Reshaping a minibinder against a Bacteroides fragilis beta-propeller

The surface our binder covers is a set of beta strands and their flanking loops, where hydrophobic side chains lie near a few charged ones. It belongs to a six-bladed beta-propeller from Bacteroides fragilis, and the sequence here may be only part of that protein. All structures and binding effects are model predictions, so experiments could show something different.

Target: MFILFSCKSTGDKTDCEVLHVDLVERPVPTEELFSKISVIPLETNDSSFLVRPVKVIIKDNGYYIVDEGVPAVFSFDEEGHLLHKIGKKGQGPGEYREIYDAVIKEKENAVYMLSPFGSLYVYSLDGKFIKEIKLPTRSNYQLIEELDSKYFVT

Starting binder, 70 residues: SDDDDSPANREWFLVIGIISRGGVETSRTFNLLVNKKEARILRKIYSDSGEIDQNSKYYQFVLDLIKKSQ

Predicted structure:
Amino acid sequence: MFILFSCKSTGDKTDCEVLHVDLVERPVPTEELFSKISVIPLETNDSSFLVRPVKVIIKDNGYYIVDEGVPAVFSFDEEGHLLHKIGKKGQGPGEYREIYDAVIKEKENAVYMLSPFGSLYVYSLDGKFIKEIKLPTRSNYQLIEELDSKYFVT
Amino acid sequence: SDDDDSPANREWFLVIGIISRGGVETSRTFNLLVNKKEARILRKIYSDSGEIDQNSKYYQFVLDLIKKSQ
């Protein structure tokens, strides 16, 4: 079964509308079709390319892709030109070992990147480290959601 | 991933579209990341018809891509 959904940029918990498509014999609701399809090539280069992209965040002025393989968040303009590689794996300030999820807070000019080891790494949208937020007592947070200009993790 | 995991498929294409119901566009969108071969097929299909409905011989192809990316 294919699931097509329309969401308000809220993680896995909030499929605002979920459409079920029966795939057993290709009978699908005759009412649904796919239109206005855009295919945008994403720029890569020798030192910055997607390895294991796991989430696409679409904004009015471009796209953000959370990649668990690098790991980092990559931003692109509307035409797919690479703007920034946000974040860096390492042991220095603002660096992390793993990132599982991220949210974009445009009003703050920031991306909040969730590490499973109890930290949020906050970077500006242009890739400058801002701060690390320690999360309470859990060591395996995996998802971050934005709700009403707040965040919570699970 | 290990899905025909070829590093040669590291060219990535973002596909974005609208889900229409009964000929009326909804506020719902879909997105997926595809390789170059898949992108070429989608561009050709879409340029030929402008829409992909259940009568298109490529309808199942689009559904399979969505399934694979989810």

At the start, the binder's first strand pairs backbone to backbone with the target from Leu33 to Leu42, while its second strand, two helices and the loop between those helices add further contacts. Each variant is made from and compared with the parent sequence, meaning the best design so far. Swaps always refer to the binder.

Should we expect Asn31Thr to boost binding? Prediction: no, expect a decline. On the binder's second strand, Asn31 rests against target Val56 and Ile58, whereas threonine reaches only Val56. The binder shifts, and its Arg43 lets go of target Val39, so the cost may extend beyond the swapped residue.

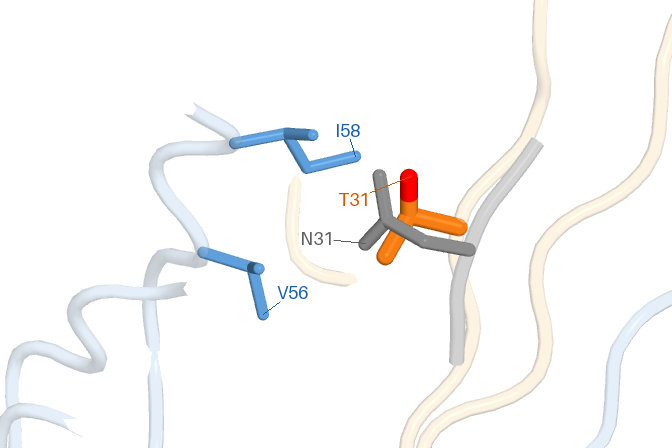
Asn31Thr, with the old side chain in gray, the new one in orange, and target Val56 and Ile58 in blue. Only one of the repeated predictions is pictured each time, with dashes for its possible hydrogen bonds; only those that persist from model to model count as bonds in the text.

Does the Arg28Lys variant show enhanced affinity over the parent sequence? Prediction: no, comparable. This second-strand arginine forms a salt bridge with target Glu32, and lysine finds no lasting partner. The bridge seems dispensable, and the swap is not kept.

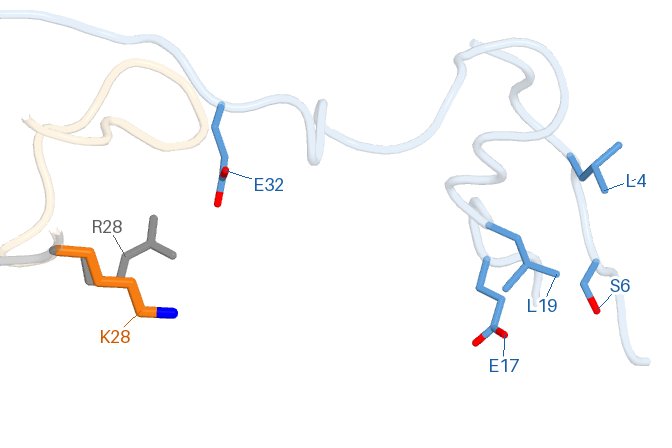
Arg28Lys, with target residues including Glu17, Leu19 and Glu32.

Would Arg21Asn make a stronger or a weaker candidate? Prediction: weaker, it seems. At the end of the binder's first strand, arginine grazes target Glu31 and Glu32, and asparagine only Glu32. The binder also moves, breaking the backbone hydrogen bond from its Ile52 to target Phe34, which may contribute.

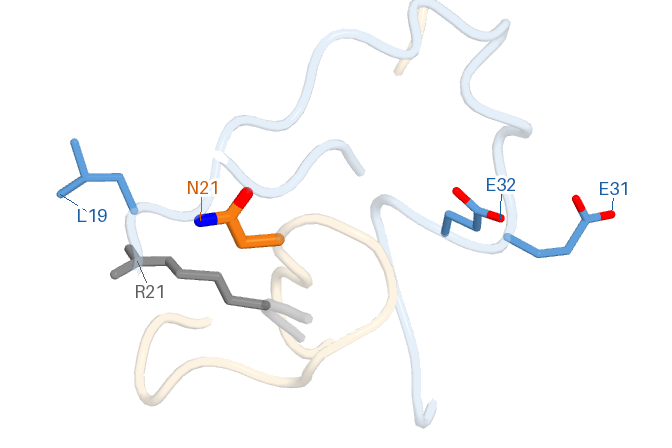
Arg21Asn, with target Leu19, Glu31 and Glu32.

Does Leu33Phe/Gln60Leu/Ile66Phe leave binding intact? Prediction: no, it impairs binding severely. Binder Leu33, on the second strand, fits against target Pro53, Val56 and Ile65. In the second helix, Ile66 meets target Phe34 and Gln60 has no regular partner. The new rings may crowd these sites, but the variant cannot be placed reliably on the target, and no single swap can be blamed.

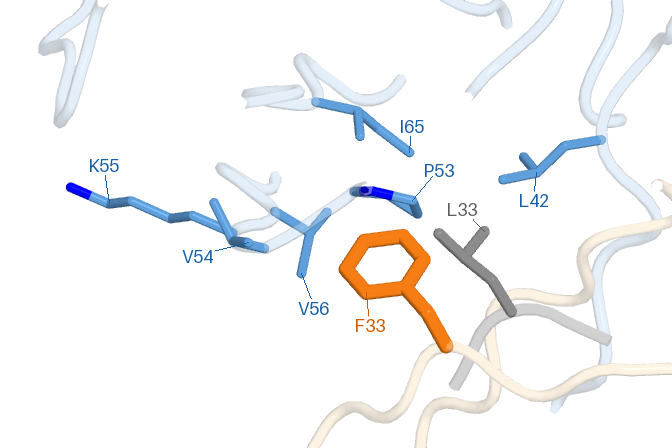
Leu33Phe, with target residues including Pro53, Val56 and Ile65.

How would you rate Arg21Leu/Ser27Tyr/Thr29Asp: helps, hurts or neutral? Prediction: it hurts. Binder Leu21 settles against target Leu33, while the two second-strand positions stay unengaged. The binder shifts and its Ile18 and Ser20 lose hydrogen bonds to target Ser35, perhaps outweighing the new hydrophobic contact.

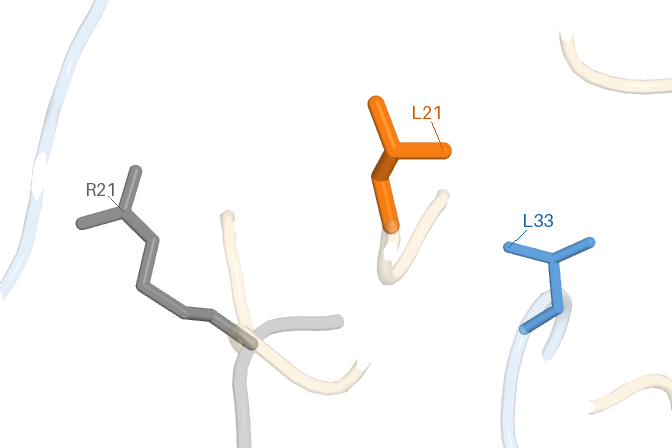
Arg21Leu and target Leu33, with the old binder overlaid on the new pose.

Should we expect Arg21His to boost binding? Prediction: yes, a boost is likely. Histidine lies against target Glu31 and Glu32, which arginine only skims, and binder Tyr59 gains a hydrogen bond to that Glu32. The compact ring seems to fit this acidic loop well enough to offset lost salt bridges from binder Glu25 and Arg28. This variant becomes the parent sequence.

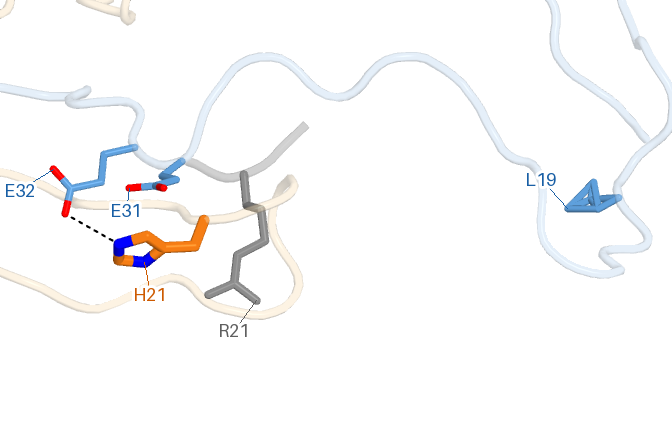
Arg21His, with target Leu19, Glu31 and Glu32.

Does Ile52Leu enhance affinity over the new parent? Prediction: no, it is diminished. In the loop between the binder's helices, either residue touches target Phe34 and shares a backbone hydrogen bond with it. Binder Leu63 even gains contact with that ring, so the contacts leave the decline unexplained.

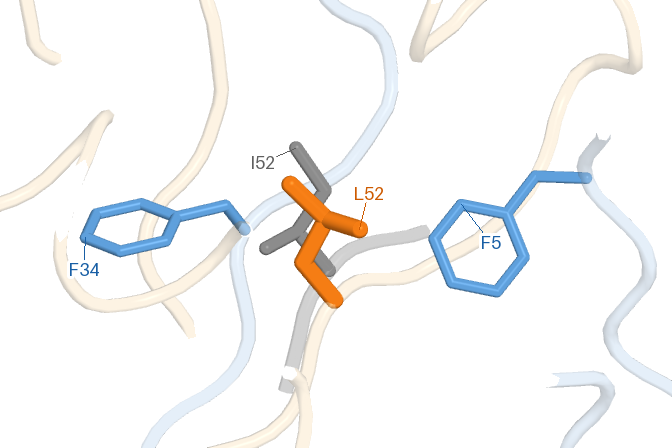
Ile52Leu and target Phe5 and Phe34, with the old binder overlaid on the new pose.

Would Ile18Thr/Asn31Thr/Tyr46Phe be a stronger or a weaker candidate? Prediction: stronger, it seems. On the binder's first strand, Thr18 keeps the backbone bond to target Ser35 but gives up packing against Lys36. Binder Thr31 holds both target Val56 and Ile58 this time. In the first helix, Phe46 lacks the hydroxyl for tyrosine's hydrogen bond to target Lys36 and, as the binder shifts, lies against target Phe34, Ser35 and Ile37. A less polar ring may suit that patch, but the credit belongs to the trio, which includes a swap that hurt on its own. All three carry forward.

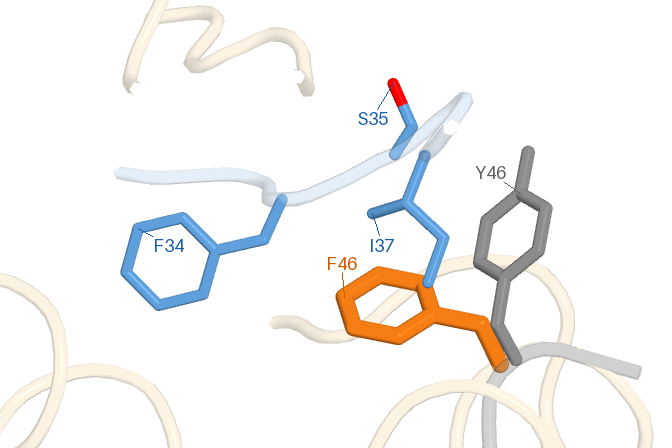
Tyr46Phe, with target Phe34, Ser35 and Ile37.

Does His21Lys leave binding intact? Prediction: no, it impairs it greatly. Histidine presses against target Glu32 and hydrogen-bonds to it, while lysine merely brushes Glu31 and Glu32, and the binder shifts. Together with the arginine and asparagine results, this suggests that close fit matters more here than positive charge.

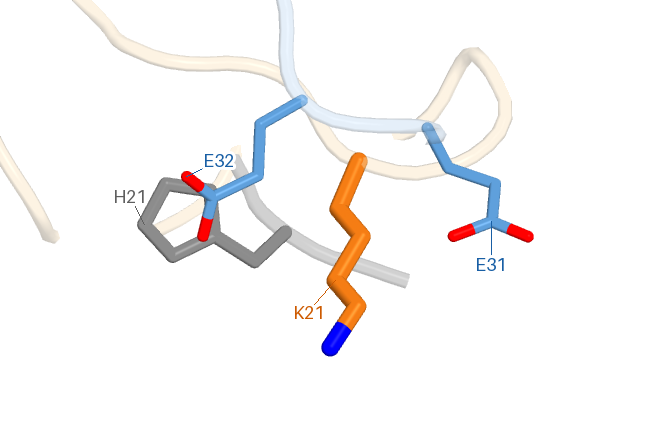
His21Lys, with target Glu31 and Glu32.

Does Val62Leu help, hurt or make no difference? Prediction: it hurts. Both side chains reach from the binder's second helix to target Phe34. The longer leucine may be what nudges the binder into a shifted position, though the contacts show no clear cause for the loss.

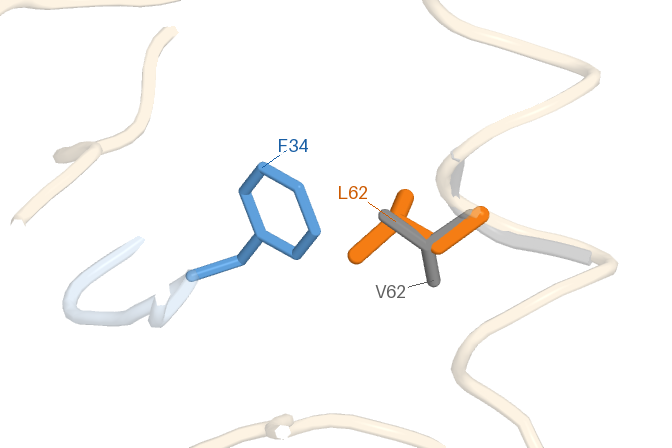
Val62Leu, with target Phe34.

Should we expect a boost from Leu14Phe/Val15Asn/Ile16Tyr? Prediction: no, expect a decline. On the binder's first strand, Phe14 adds target Ile58, Asn15 trades contact with target Ile37 for a hydrogen bond to the Ser38 backbone, and Tyr16 gains packing against target Ser38 but loses Tyr63. Positions 14 and 16 keep their backbone pairing, yet the binder sits differently, possibly to accommodate the larger rings.

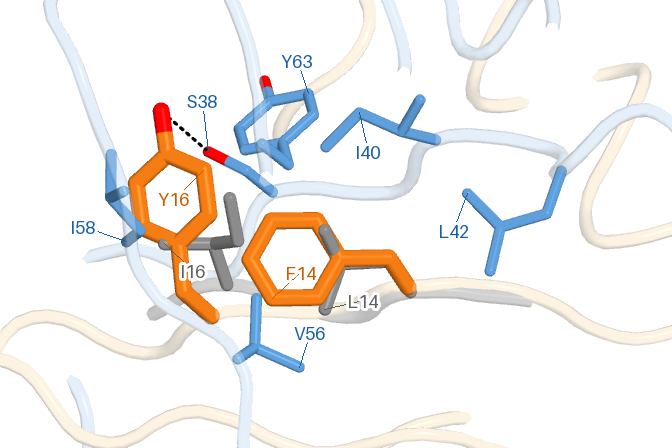
Leu14Phe/Ile16Tyr, with target Ser38, Ile40, Leu42, Val56, Ile58 and Tyr63.

Does Gln54Glu show enhanced affinity? Prediction: no, comparable. This binder loop glutamine lightly touches target Pro29 through Glu32, and glutamate lies against target Glu31. Repulsion between the like charges may cancel gains such as a restored salt bridge from binder Arg28 to target Glu32. The parent sequence stays.

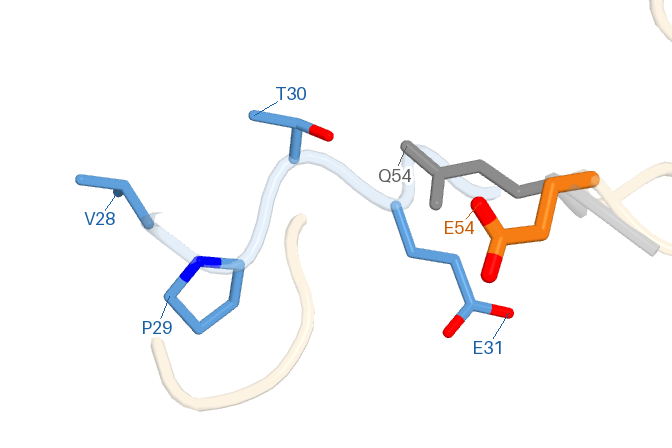
Gln54Glu, with target Val28, Pro29, Thr30 and Glu31.

Would Lys37Gly/Ile41Met/Phe61Met bind more strongly or more weakly? Prediction: far more weakly, it seems. None of these helix positions engages the target steadily, before or after. Still, the binder moves, and its Ile19 and Phe46 leave target Phe34. Glycine can loosen a helix and the methionines may alter internal packing, so the damage could come through the binder's own fold.

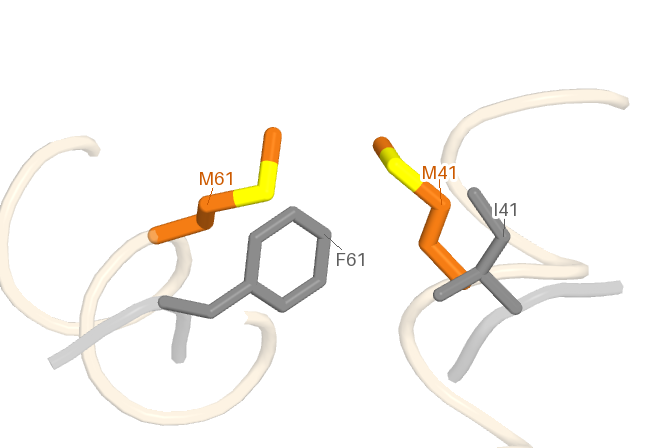
Ile41Met/Phe61Met, with the old binder overlaid on the new pose and no target residue close enough to draw.

Does Thr29Phe/Ala39Phe/Arg40His leave binding intact? Prediction: no, it impairs it badly. Binder position 29 goes from skimming target Ile58 to contacting Cys7, Lys8 and Ser9, with a backbone bond to Cys7. In the first helix, Phe39 meets target Val39 more fully than alanine does, and position 40 stays free. These gains may pull the binder out of place, since its Phe46 and Glu51 lose target Ser35.

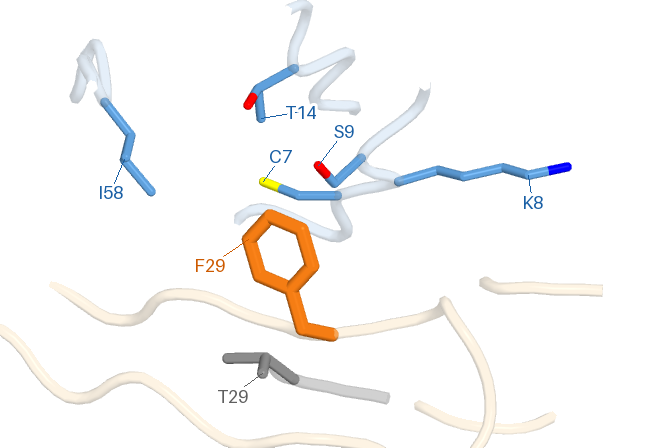
Thr29Phe and target Cys7, Lys8, Ser9, Thr14 and Ile58, with the old binder overlaid on the new pose.

How do you rate Val15Ala/Lys37Trp/Ile52Leu: helpful, harmful or neutral? Prediction: harmful. Binder Val15 rests on target Ile37 and Val39, but alanine scarcely reaches the target strand. Binder Trp37, like the lysine, finds no partner, and Leu52 retains its contacts with target Phe34. Thinner packing may contribute, as may Ile52Leu, which is unfavorable alone.

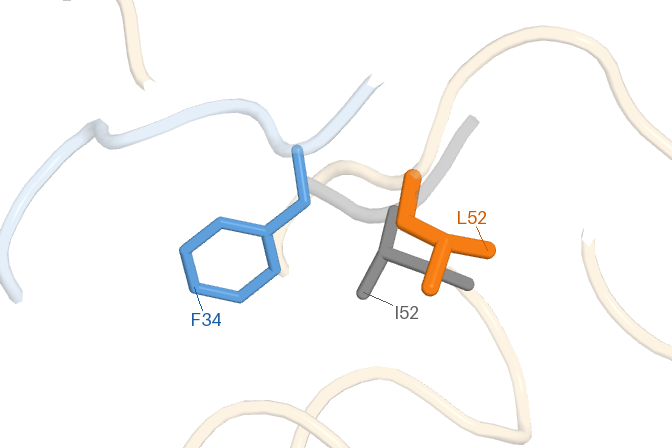
Ile52Leu, with target Phe34.

Should we expect Asn9Gly to boost binding? Prediction: no, expect no change. Neither residue makes lasting target contact from this loop before the binder's first strand, which probably explains the indifference. The asparagine stays.

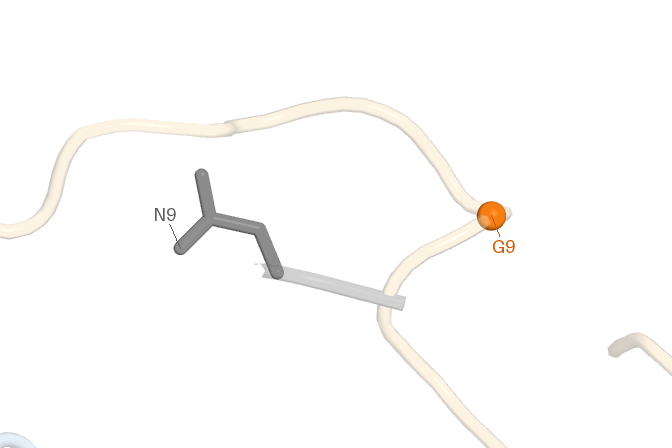
Asn9Gly, with the old binder overlaid on the new pose and no target residue close enough to draw.

Does Gly22Arg/Glu51Gln/Ile52Asp enhance affinity over the parent sequence? Prediction: no, it is sharply diminished. All three sit in binder loops. Where glycine grazes target Glu31, arginine makes a salt bridge and a backbone bond. But Gln51 leaves target Leu33 and Ser35, and Asp52 loses both packing and backbone pairing with target Phe34. A charge at that hydrophobic contact is a plausible cause, though it is not tested alone.

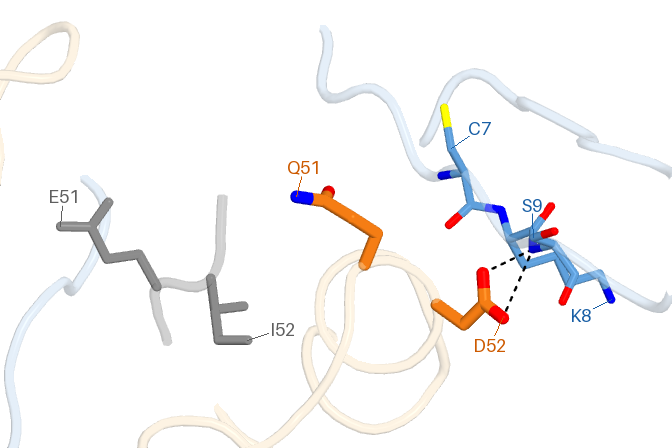
Glu51Gln/Ile52Asp and target Cys7, Lys8 and Ser9, with the old binder overlaid on the new pose.

Would Ser20Lys/Ser47Glu/Gln54Glu be a stronger or a weaker candidate? Prediction: stronger, it seems. On the binder's first strand, Lys20 gives up the backbone bond to target Leu33 and just brushes Ser35. First-helix position 47 remains unengaged, and position 54 moves its light touch from target Pro29 through Glu32 to Phe34 and Ser35. These contacts explain little, and the gain may come from a different seating, in which binder Gly50 and Ile52 pair with the backbone of target Val39 and Ile37. All three swaps are kept.

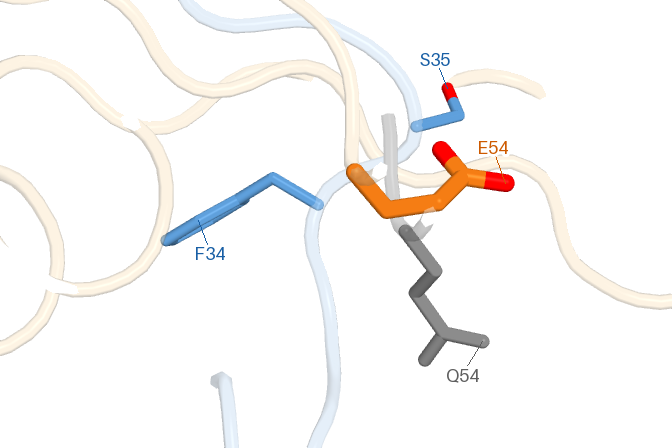
Gln54Glu and target Phe34 and Ser35, with the old binder overlaid on the new pose.

The best design overall thus carries Ile18Thr/Ser20Lys/Arg21His/Asn31Thr/Tyr46Phe/Ser47Glu/Gln54Glu. It is predicted to be a far better binder than the start, with a confidently modelled interface.

Final binder: SDDDDSPANREWFLVIGTIKHGGVETSRTFTLLVNKKEARILRKIFEDSGEIDENSKYYQFVLDLIKKSQ

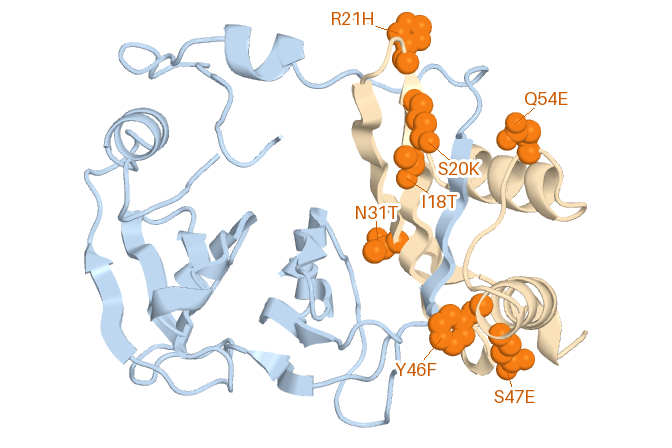
The final complex, with the target in pale blue, the binder in pale orange and side chains that differ from the start as orange spheres.

What, then, does this target want? The predictions favor a binder strand whose positions 12, 14, 16 and 18 pair with the target backbone between Ser35 and Leu42. Aromatic Trp12 and aliphatic Leu14 and Ile16 on that strand cover target Ile40, Leu42, Leu50, Pro53, Val56, Ile58 and Tyr63, with small binder threonines at 29 and 31 alongside. They also favor hydrophobic cover for target Phe34 and Ile37. In the final design, binder Ile19, Phe30 and Leu63 meet the former, and Ile52, Tyr59 and Val62 the latter, while binder Phe46 has moved to target Pro41 and Glu79.

In the earlier seating, single swaps favor histidine at binder position 21, and beta-branched isoleucine at 52 and valine at 62 over leucine. Grouped swaps argue, less specifically, against aromatic bulk at 14, 16, 29, 33, 39 and 66, a charge at 52, and changes that might unsettle the helices. Above all, the predictions favor preserving strand pairing and close hydrophobic fit over adding salt bridges.